# Reading a minibinder's interface with a HIT domain-containing protein

The starting design is a 64-residue minibinder that lays its second and third helices against a HIT domain-containing protein from Neoptera.

Target sequence: MAWRFALLKASKDPNKIIYSDEMMSVIVDPYAKSEKHFLVVAKKDISSISSAKKEDLEILKAMDAKGREIAKAKGEGKQFKFGYHAEPSMERLHLHVISDDFNSPALKNLKHWNSFNTSFFIDSEKAIKDLEKEGKVILPSKDEINEYLKTKLKCHKCEFVPKNMPKLKTHLLTHL

Starting design: QRELTPEEEESEEYQKKREETAEEDDLREQGAYLYALYQIAVQDGYTDEEFERLFGSLIRRLFS

Predicted complex (target, then binder):
């Protein structure tokens, strides 16, 4: 009971569920890291992509297909990335459907940037192929994850090397 | 927030403050995500007790 009131008080935005079926819900990420950022959330109790089993292949394919459908319908012509975090901060399997502009006030630090712009971000089609062929999704080691999250800032679209996050974010506007 | 000077970016005091701010931001994002999960659960007809059973460790992490 008390947690519910605290949760409602802590949240500033109503939830933005834009699709729901028996396998998944799609929400707008409440802390979007780009101009368009959706989460495809599995309804089956799968904690993360590392827990996905071969029997989950149909769910992963359905999530990928829905994410691409949502990107087309609601993405306003933007280019998108579709993938999972190798080590997500939150329980329940969720696919990131994120436009590649990274133009958002919620994108604030090196970890945010690197979680989408290094091999910490597991491409959805790669995850599906790994599961089909290997029976599991192939993930980086803990040491590799730590290295990816500390990767020096660099523009993902050109050779610009910013000195800090504010300079990167200003530079990214030139690619809109 | 204004752009930081090079000296501010290198200071040990500033590095510690950035880490603390990042941790606070992470907690707020986790809370917002938990709220979204709660709204999904309500839409699917889950009781608060059922939701708490599924996400109790996250609830305790954020609100206990």
């Amino acid at each position: 009971m008390a947690w519910r009131f605290a949760l409602l008080k802590a949240s500033k935005d109503p939830n933005k569920i834009i699709y729901s079926d028996e396998m998944m819900s799609v929400i707008v990420d409440p802390y979007a890291k780009s101009e368009k950022h959706f989460l495809v959330v599995a309804k089956k109790d799968i904690s993360s992509i590392s827990s996905a089993k071969k029997e989950d292949l149909e769910i992963l394919k359905a999530m990928d297909a829905k994410g691409r459908e949502i990107a087309k319908a609601k993405g306003e012509g933007k280019q998108f990335k579709f993938g999972y975090h190798a080590e997500p901060s939150m329980e329940r399997l969720h696919l990131h459907v994120i436009s590649d502009d990274f133009n958002s006030p919620a994108l604030k630090n090196l970890k945010h940037w690197n979680s989408f712009n290094t091999s910490f971000f597991i491409d959805s089609e790669k995850a599906i192929k790994d599961l089909e062929k290997e029976g599991k999704v192939i993930l980086p080691s803990k040491d590799e994850i730590n290295e990816y999250l500390k990767t020096k800032l660099k523009c993902h679209k050109c050779e610009f090397v910013p000195k800090n996050m504010p300079k990167l974010k200003t530079h990214l506007l030139t690619h809109l | 927030q204004r752009e930081l000077t090079p000296e501010e970016e290198e200071s040990e005091e500033y590095q510690k403050k950035r880490e603390e701010t990042a941790e606070e931001d992470d907690l707020r994002e986790q809370g917002a995500y938990l709220y979204a999960l709660y709204q999904i659960a309500v839409q699917d007809g889950y009781t608060d007790e059922e939701f708490e059973r599924l996400f109790g460790s996250l609830i305790r992490r954020l609100f206990s």

Helix 2 runs from target K108, past Y31 and M90, to I17 and K43. Helix 3 meets target W3 and R4, along with the loop from M90 to R92. Every structure and binding outcome here is a computer prediction, and none is measured.

Each design is built on and compared with the parent sequence, meaning the best design so far. Substitutions carry forward only where stated.

## The target's Y31 loop and the binder's N-terminus

Binder A32, in helix 2, rests against target P30 and Y31. Is the interaction likely to be reinforced by A32→L?

No, it is predicted to be undermined. The design has no reliable bound structure, so its contacts cannot be read. Leucine may be too bulky for a spot where the helix passes close to the target loop.

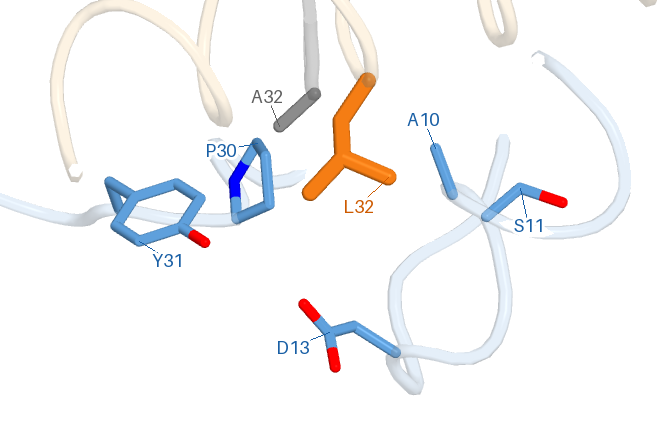
A32→L is shown with the old side chain in gray, the new one in orange and target residues, including P30 and Y31, in blue. Only one of the repeated predictions is pictured each time, with dashes for its possible hydrogen bonds; the text counts only contacts that most of the models share.

One turn earlier, binder E29 lies against target Y31 and forms a salt bridge with K33. Is E29→I expected to enhance or reduce affinity?

It is expected to reduce it greatly. Again the binder cannot be placed with confidence. Isoleucine cannot pair with lysine, so the missing charge is a plausible cause.

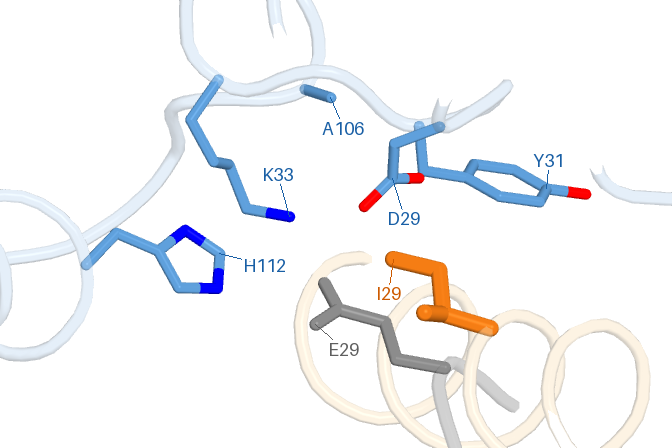
E29→I is shown with target D29, Y31 and K33.

Binder E3 sits in the N-terminal loop, with no lasting target contact. Does E3→W give better predicted affinity than the parent sequence has?

No, predicted affinity is about equal. The new tryptophan finds no steady partner either, which probably explains the tolerance. Elsewhere, binder E52 loses its hydrogen bond to the target's own W3.

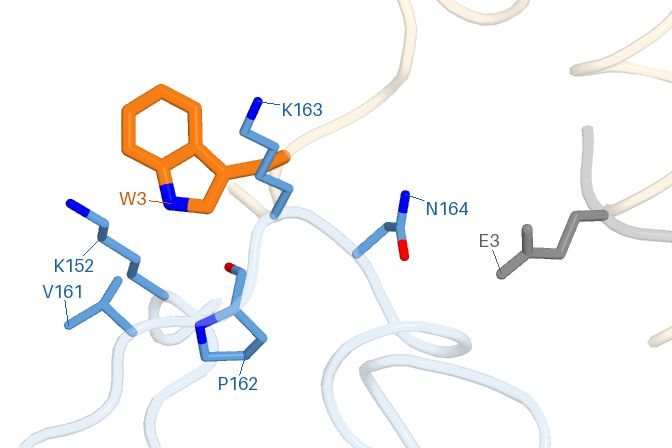
E3→W is shown with target K152 and V161 to N164, the old binder laid onto the new pose.

## The middle of helix 2 and the target's N-terminal helix

Binder Y33 nestles among target L39, M90 and H94 and hydrogen-bonds to H94, while binder Y35 covers target L7, L8, S11, P14 and N15. What happens to affinity when Y33→F + Y35→G is introduced?

Predicted affinity rises, and this design becomes the parent sequence. F33 gives up the hydrogen bond but keeps its neighbours and adds target V41. G35 only grazes target L7 and S11, and binder Y38 now reaches target L8. Phenylalanine may suit the largely nonpolar pocket, and glycine may relieve crowding, but neither can be credited alone.

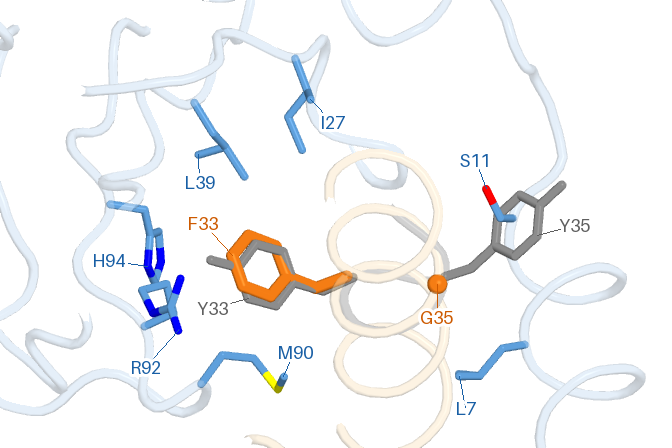
Y33→F + Y35→G is shown with target L7, S11, L39, M90 and H94.

Binder G35 now skims target L7 and S11, and binder E52, in helix 3, leans on target W3. Is the interaction likely to be reinforced by G35→E + E52→K?

No, it is predicted to be severely undermined. E35 presses on target L7 and A10, K52 stays against target W3, and binder Y38 loses target R4. A carboxylate beside nonpolar side chains may be costly, though the charge reversal at 52 could also contribute.

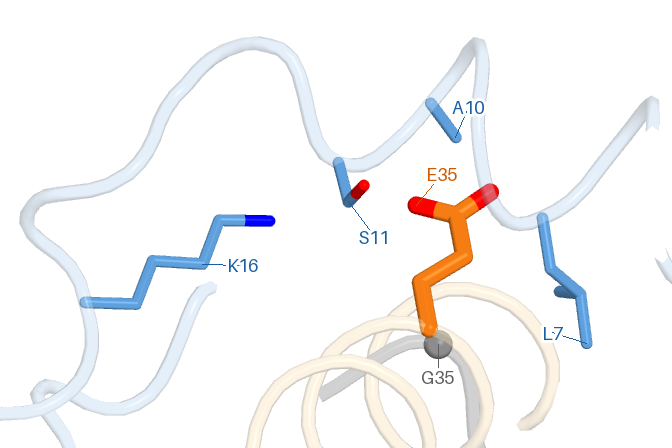
G35→E is shown with target L7, A10, S11 and K16.

Binder F51, in helix 3, sets its ring against target W3 and L7. Is F51→S expected to be affinity-enhancing or affinity-reducing?

It is expected to be strongly reducing. Serine holds no steady target contact, the binder shifts, and its Y38 and D48 lose target L8 and W3, respectively. The ring probably fills a hydrophobic cluster that also positions its neighbours.

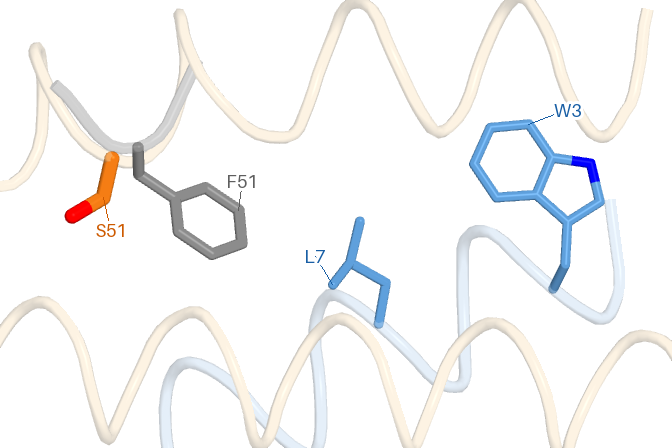
F51→S is shown with target W3 and L7.

Binder I40, in helix 2, touches target I17, S25 and I27. Binder D48, in helix 3, touches target W3 and pairs with R4. Does I40→S + D48→F improve on the parent sequence's predicted affinity?

No, predicted affinity is far poorer, and the binder shifts. S40 keeps target I17 and hydrogen-bonds to S25, while F48 lies against target W3 and R4 without a salt bridge. Reduced hydrophobic packing, the lost charge pair or both may be responsible.

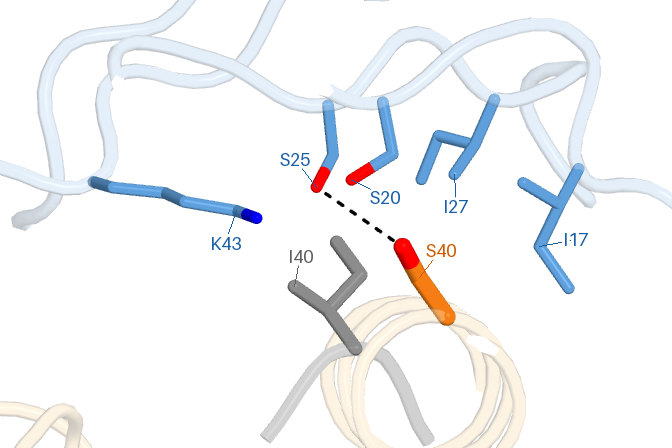
I40→S is shown with target I17, S25 and I27.

Binder G35 has no side chain and only brushes target L7 and S11. What happens to affinity with G35→W?

Predicted affinity falls steeply. The indole lies on target L7 and L8, and binder Y38 loses both of those contacts. A large ring at 35 seems to compete for surface that Y38 already covers.

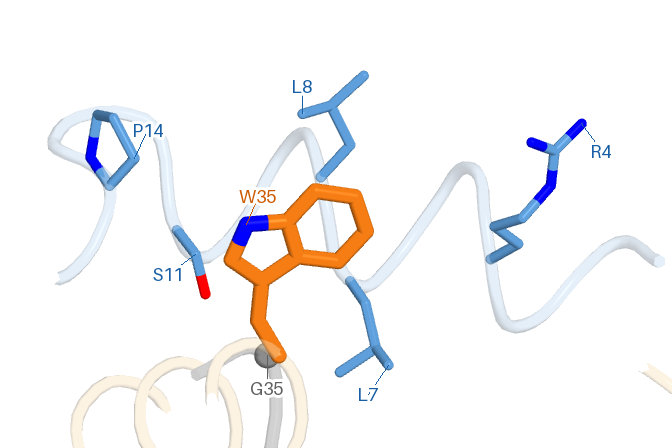
G35→W is shown with target L7, L8 and S11.

## The rim of the interface

Binder E9, in helix 1, makes only glancing contact with target N164. Is E9→N likely to reinforce the interaction?

No, it is predicted to leave it as is. N9 has no steady partner, which suggests that the contact matters little. Binder R61 gains a salt bridge with target E91, without evident overall benefit.

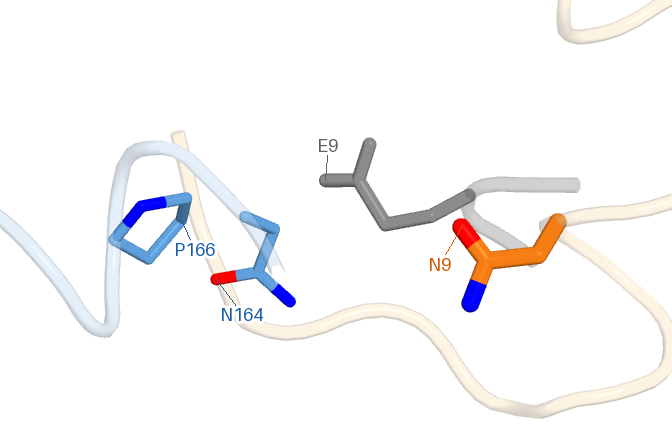
E9→N is shown with target N164 and P166.

Binder E49, in helix 3, has no persistent contact with the target. Is E49→R expected to enhance or reduce affinity?

It is expected to enhance it, and R49 joins the parent sequence. The arginine makes no steady contact either, so local packing does not explain the gain. Farther along the helix, binder R61 now pairs with target E91 and hydrogen-bonds to the S89 backbone, while binder I40 loses target I27. An indirect effect on this acidic helix is possible.

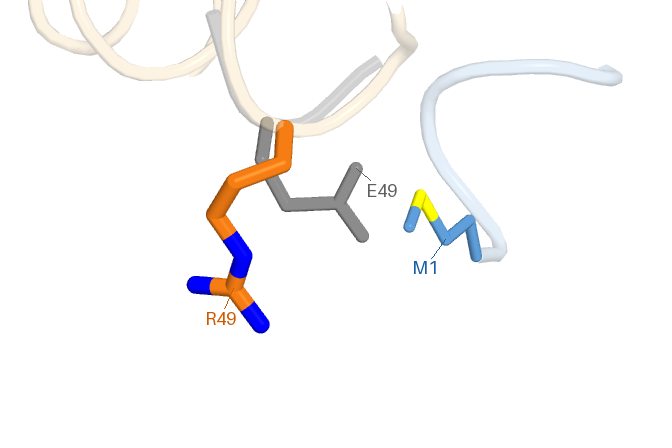
E49→R is shown with target M1.

## The surfaces around target M90 and W3

Binder F33 fits against target L39, M90 and H94, and binder F51 against target W3 and L7. Does F33→L + F51→A give better predicted affinity than the parent sequence has?

No, predicted affinity is much poorer, and no dependable bound structure emerges. Both sites lose an aromatic ring. Given the result with F51→S, shrinking position 51 could be enough to explain this, so the effect of L33 stays unknown.

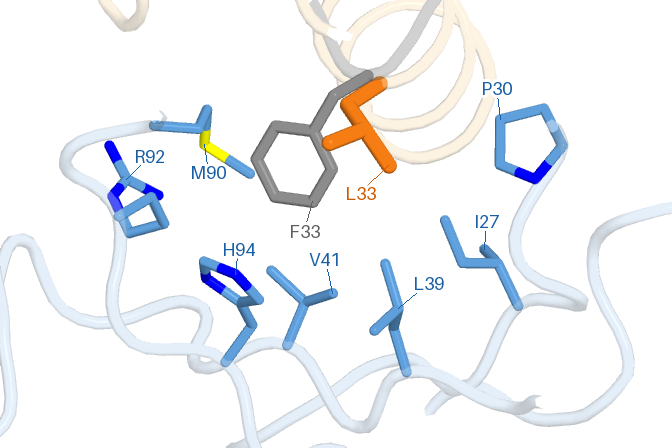
F33→L is shown with target L39, V41, M90 and H94.

Binder Q30, in helix 2, lies along target S89 and M90. What happens to affinity when Q30→D is introduced?

Predicted affinity holds steady, and the parent sequence keeps Q30. Aspartate hydrogen-bonds to target S89 and still touches M90, which binder L34 and L62 now also reach. This site appears to accept either polar side chain.

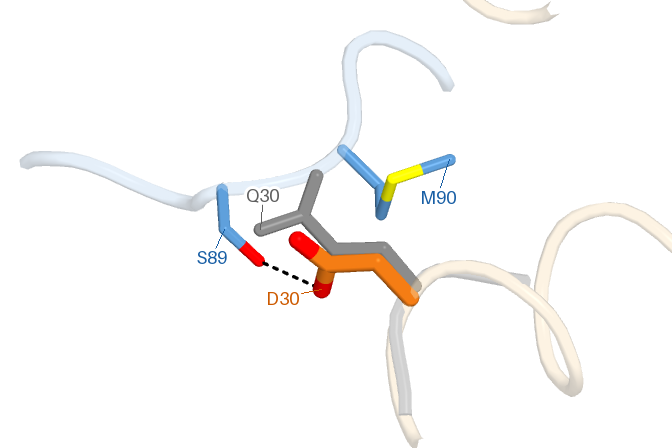
Q30→D is shown with target S89 and M90.

Binder I59, in helix 3, rests on target W3. Is the interaction likely to be reinforced by I59→A?

No, it is predicted to be badly undermined. Alanine still touches target W3, but binder Y38 and D48 no longer do, and binder R61 loses its hydrogen bond to target S89. Isoleucine's bulk probably supports the whole cluster around the tryptophan, so merely keeping a contact is not enough.

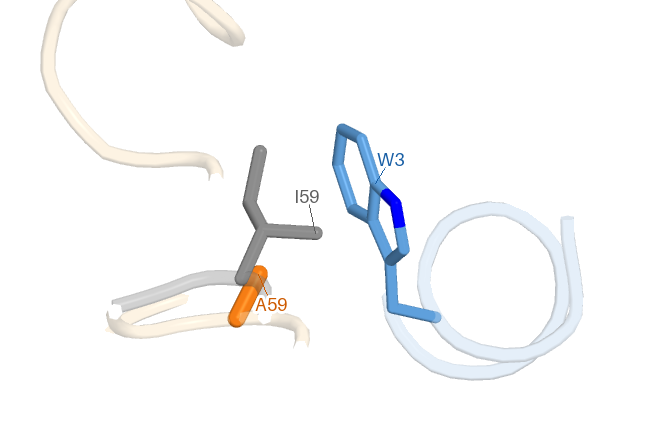
I59→A is shown with target W3.

Binder G35 still just skims target L7 and S11. With R49 now in the parent sequence, is G35→W expected to enhance or reduce affinity?

It is expected to reduce it, though by a smaller margin than before. W35 covers target L7, L8 and S11, while binder Y38 again loses target L7 and binder F63 loses target A10. The repeated displacement of Y38 supports crowding as the reason.

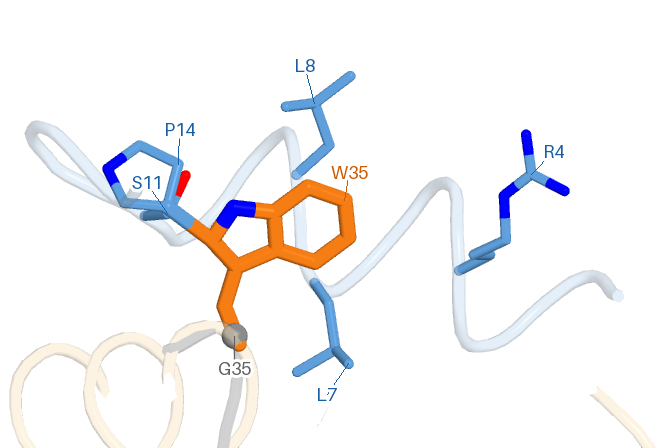
G35→W is shown with target R4, L7, L8, S11 and P14.

## The target's charged side chains

Binder R61, in helix 3, forms a salt bridge with target E91 and a hydrogen bond to the S89 backbone. Does R61→N improve on the parent sequence's predicted affinity?

No, predicted affinity is far poorer. N61 has no lasting target contact, and a new hydrogen bond from binder Q39 to target S11 does not compensate. Asparagine lacks the charge and is probably too short to reach the loop.

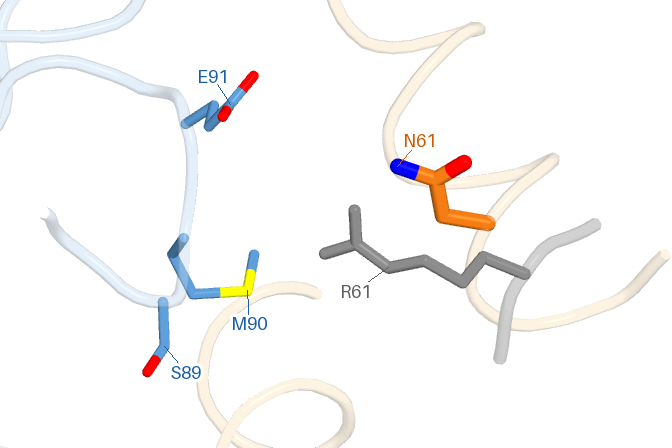
R61→N is shown with target S89, M90 and E91.

Binder D25, in helix 2, pairs with target K108. What happens to affinity with D25→E?

Predicted affinity falls sharply. E25 keeps the salt bridge, so the local contact does not explain the drop. Elsewhere, binder R61 loses its pairing with target E91. The extra methylene may alter how the binder sits, but that link is uncertain.

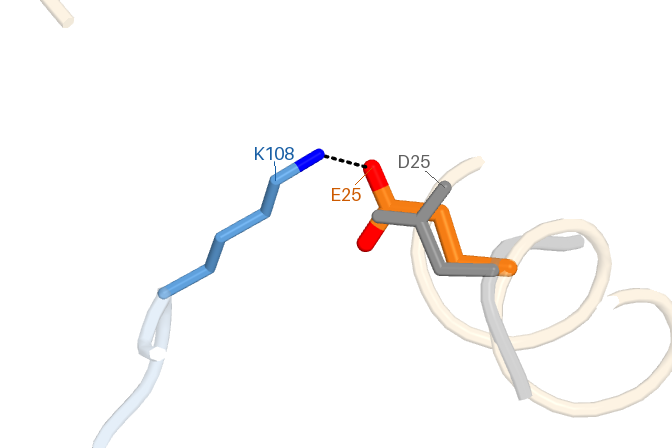
D25→E is shown with target K108.

Binder A36, within helix 2, lightly touches target I27, while binder D48 touches target M1 and W3 and pairs with R4. Is A36→P + D48→N likely to reinforce the interaction?

No, it is predicted to undermine it greatly, and the binder's placement becomes uncertain. Proline tends to disrupt a helix, and neutral asparagine cannot form a salt bridge. Either substitution could account for the result.

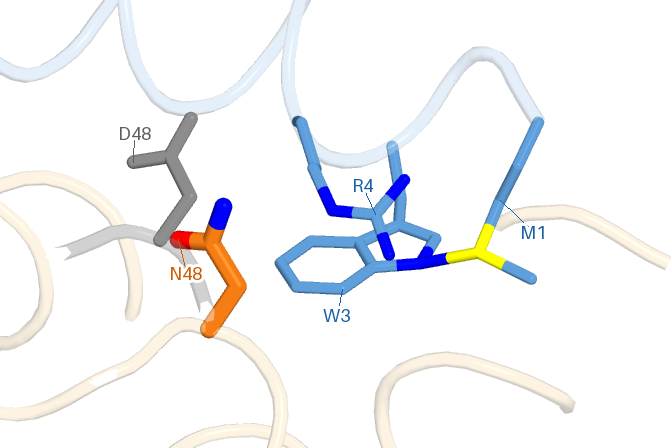
D48→N is shown with target M1, W3 and R4.

Binder L54, in helix 3, has no steady partner on the target. Is L54→E expected to be affinity-enhancing or affinity-reducing?

It is expected to be enhancing, and E54 carries forward. The glutamate forms a salt bridge with target R92, although it also approaches the like-charged target D45. Binder L58 and L62 gain contact with target E91 and M90, respectively. The attraction probably outweighs the repulsion and helps settle helix 3 against this loop.

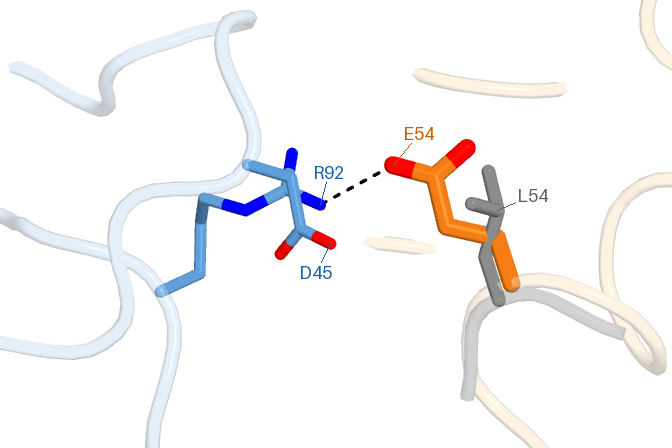
L54→E is shown with target D45 and R92.

## The whole interface

The best design overall carries Y33→F + Y35→G + E49→R + L54→E. Its predicted binding is far better than the starting design's, and its interface is modelled with confidence.

Final design: QRELTPEEEESEEYQKKREETAEEDDLREQGAFLGALYQIAVQDGYTDREFEREFGSLIRRLFS

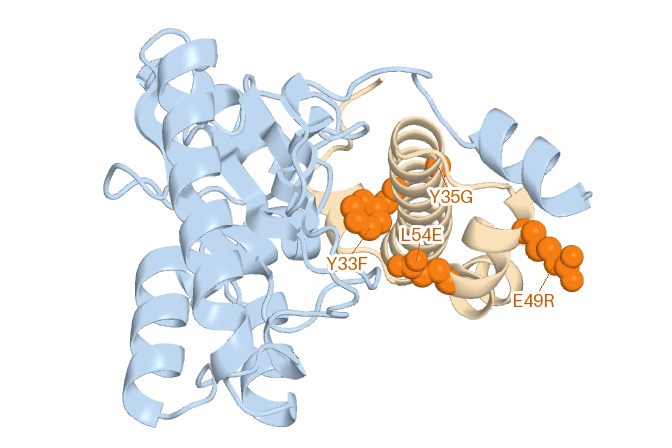
The final complex is shown with the target in pale blue, the binder in pale orange and the side chains that differ from the start as orange spheres.

The predictions favor substantial hydrophobic side chains around target W3 and L7. Binder F51 and I59 have the most direct support, with Y38 sharing that surface. Binder F33 against target L39, M90 and H94, and binder I40 against target I17, extend the nonpolar interface, though both are varied only alongside another substitution.

Around this core, the predictions favor complementary charges of suitable reach: binder D25 for target K108, E29 for K33, E54 for R92, R61 for E91 and, less certainly, D48 for R4. Arginine is preferred to glutamate at binder position 49 despite making no steady contact. Binder positions 3, 9 and 30 tolerate the substitutions tried.

Small residues are favored at binder position 32 and apparently at 35. For good predicted affinity, avoid adding bulk at those sites, trimming the side chains around target W3, removing paired charges or lengthening binder D25, and be wary of proline within helix 2.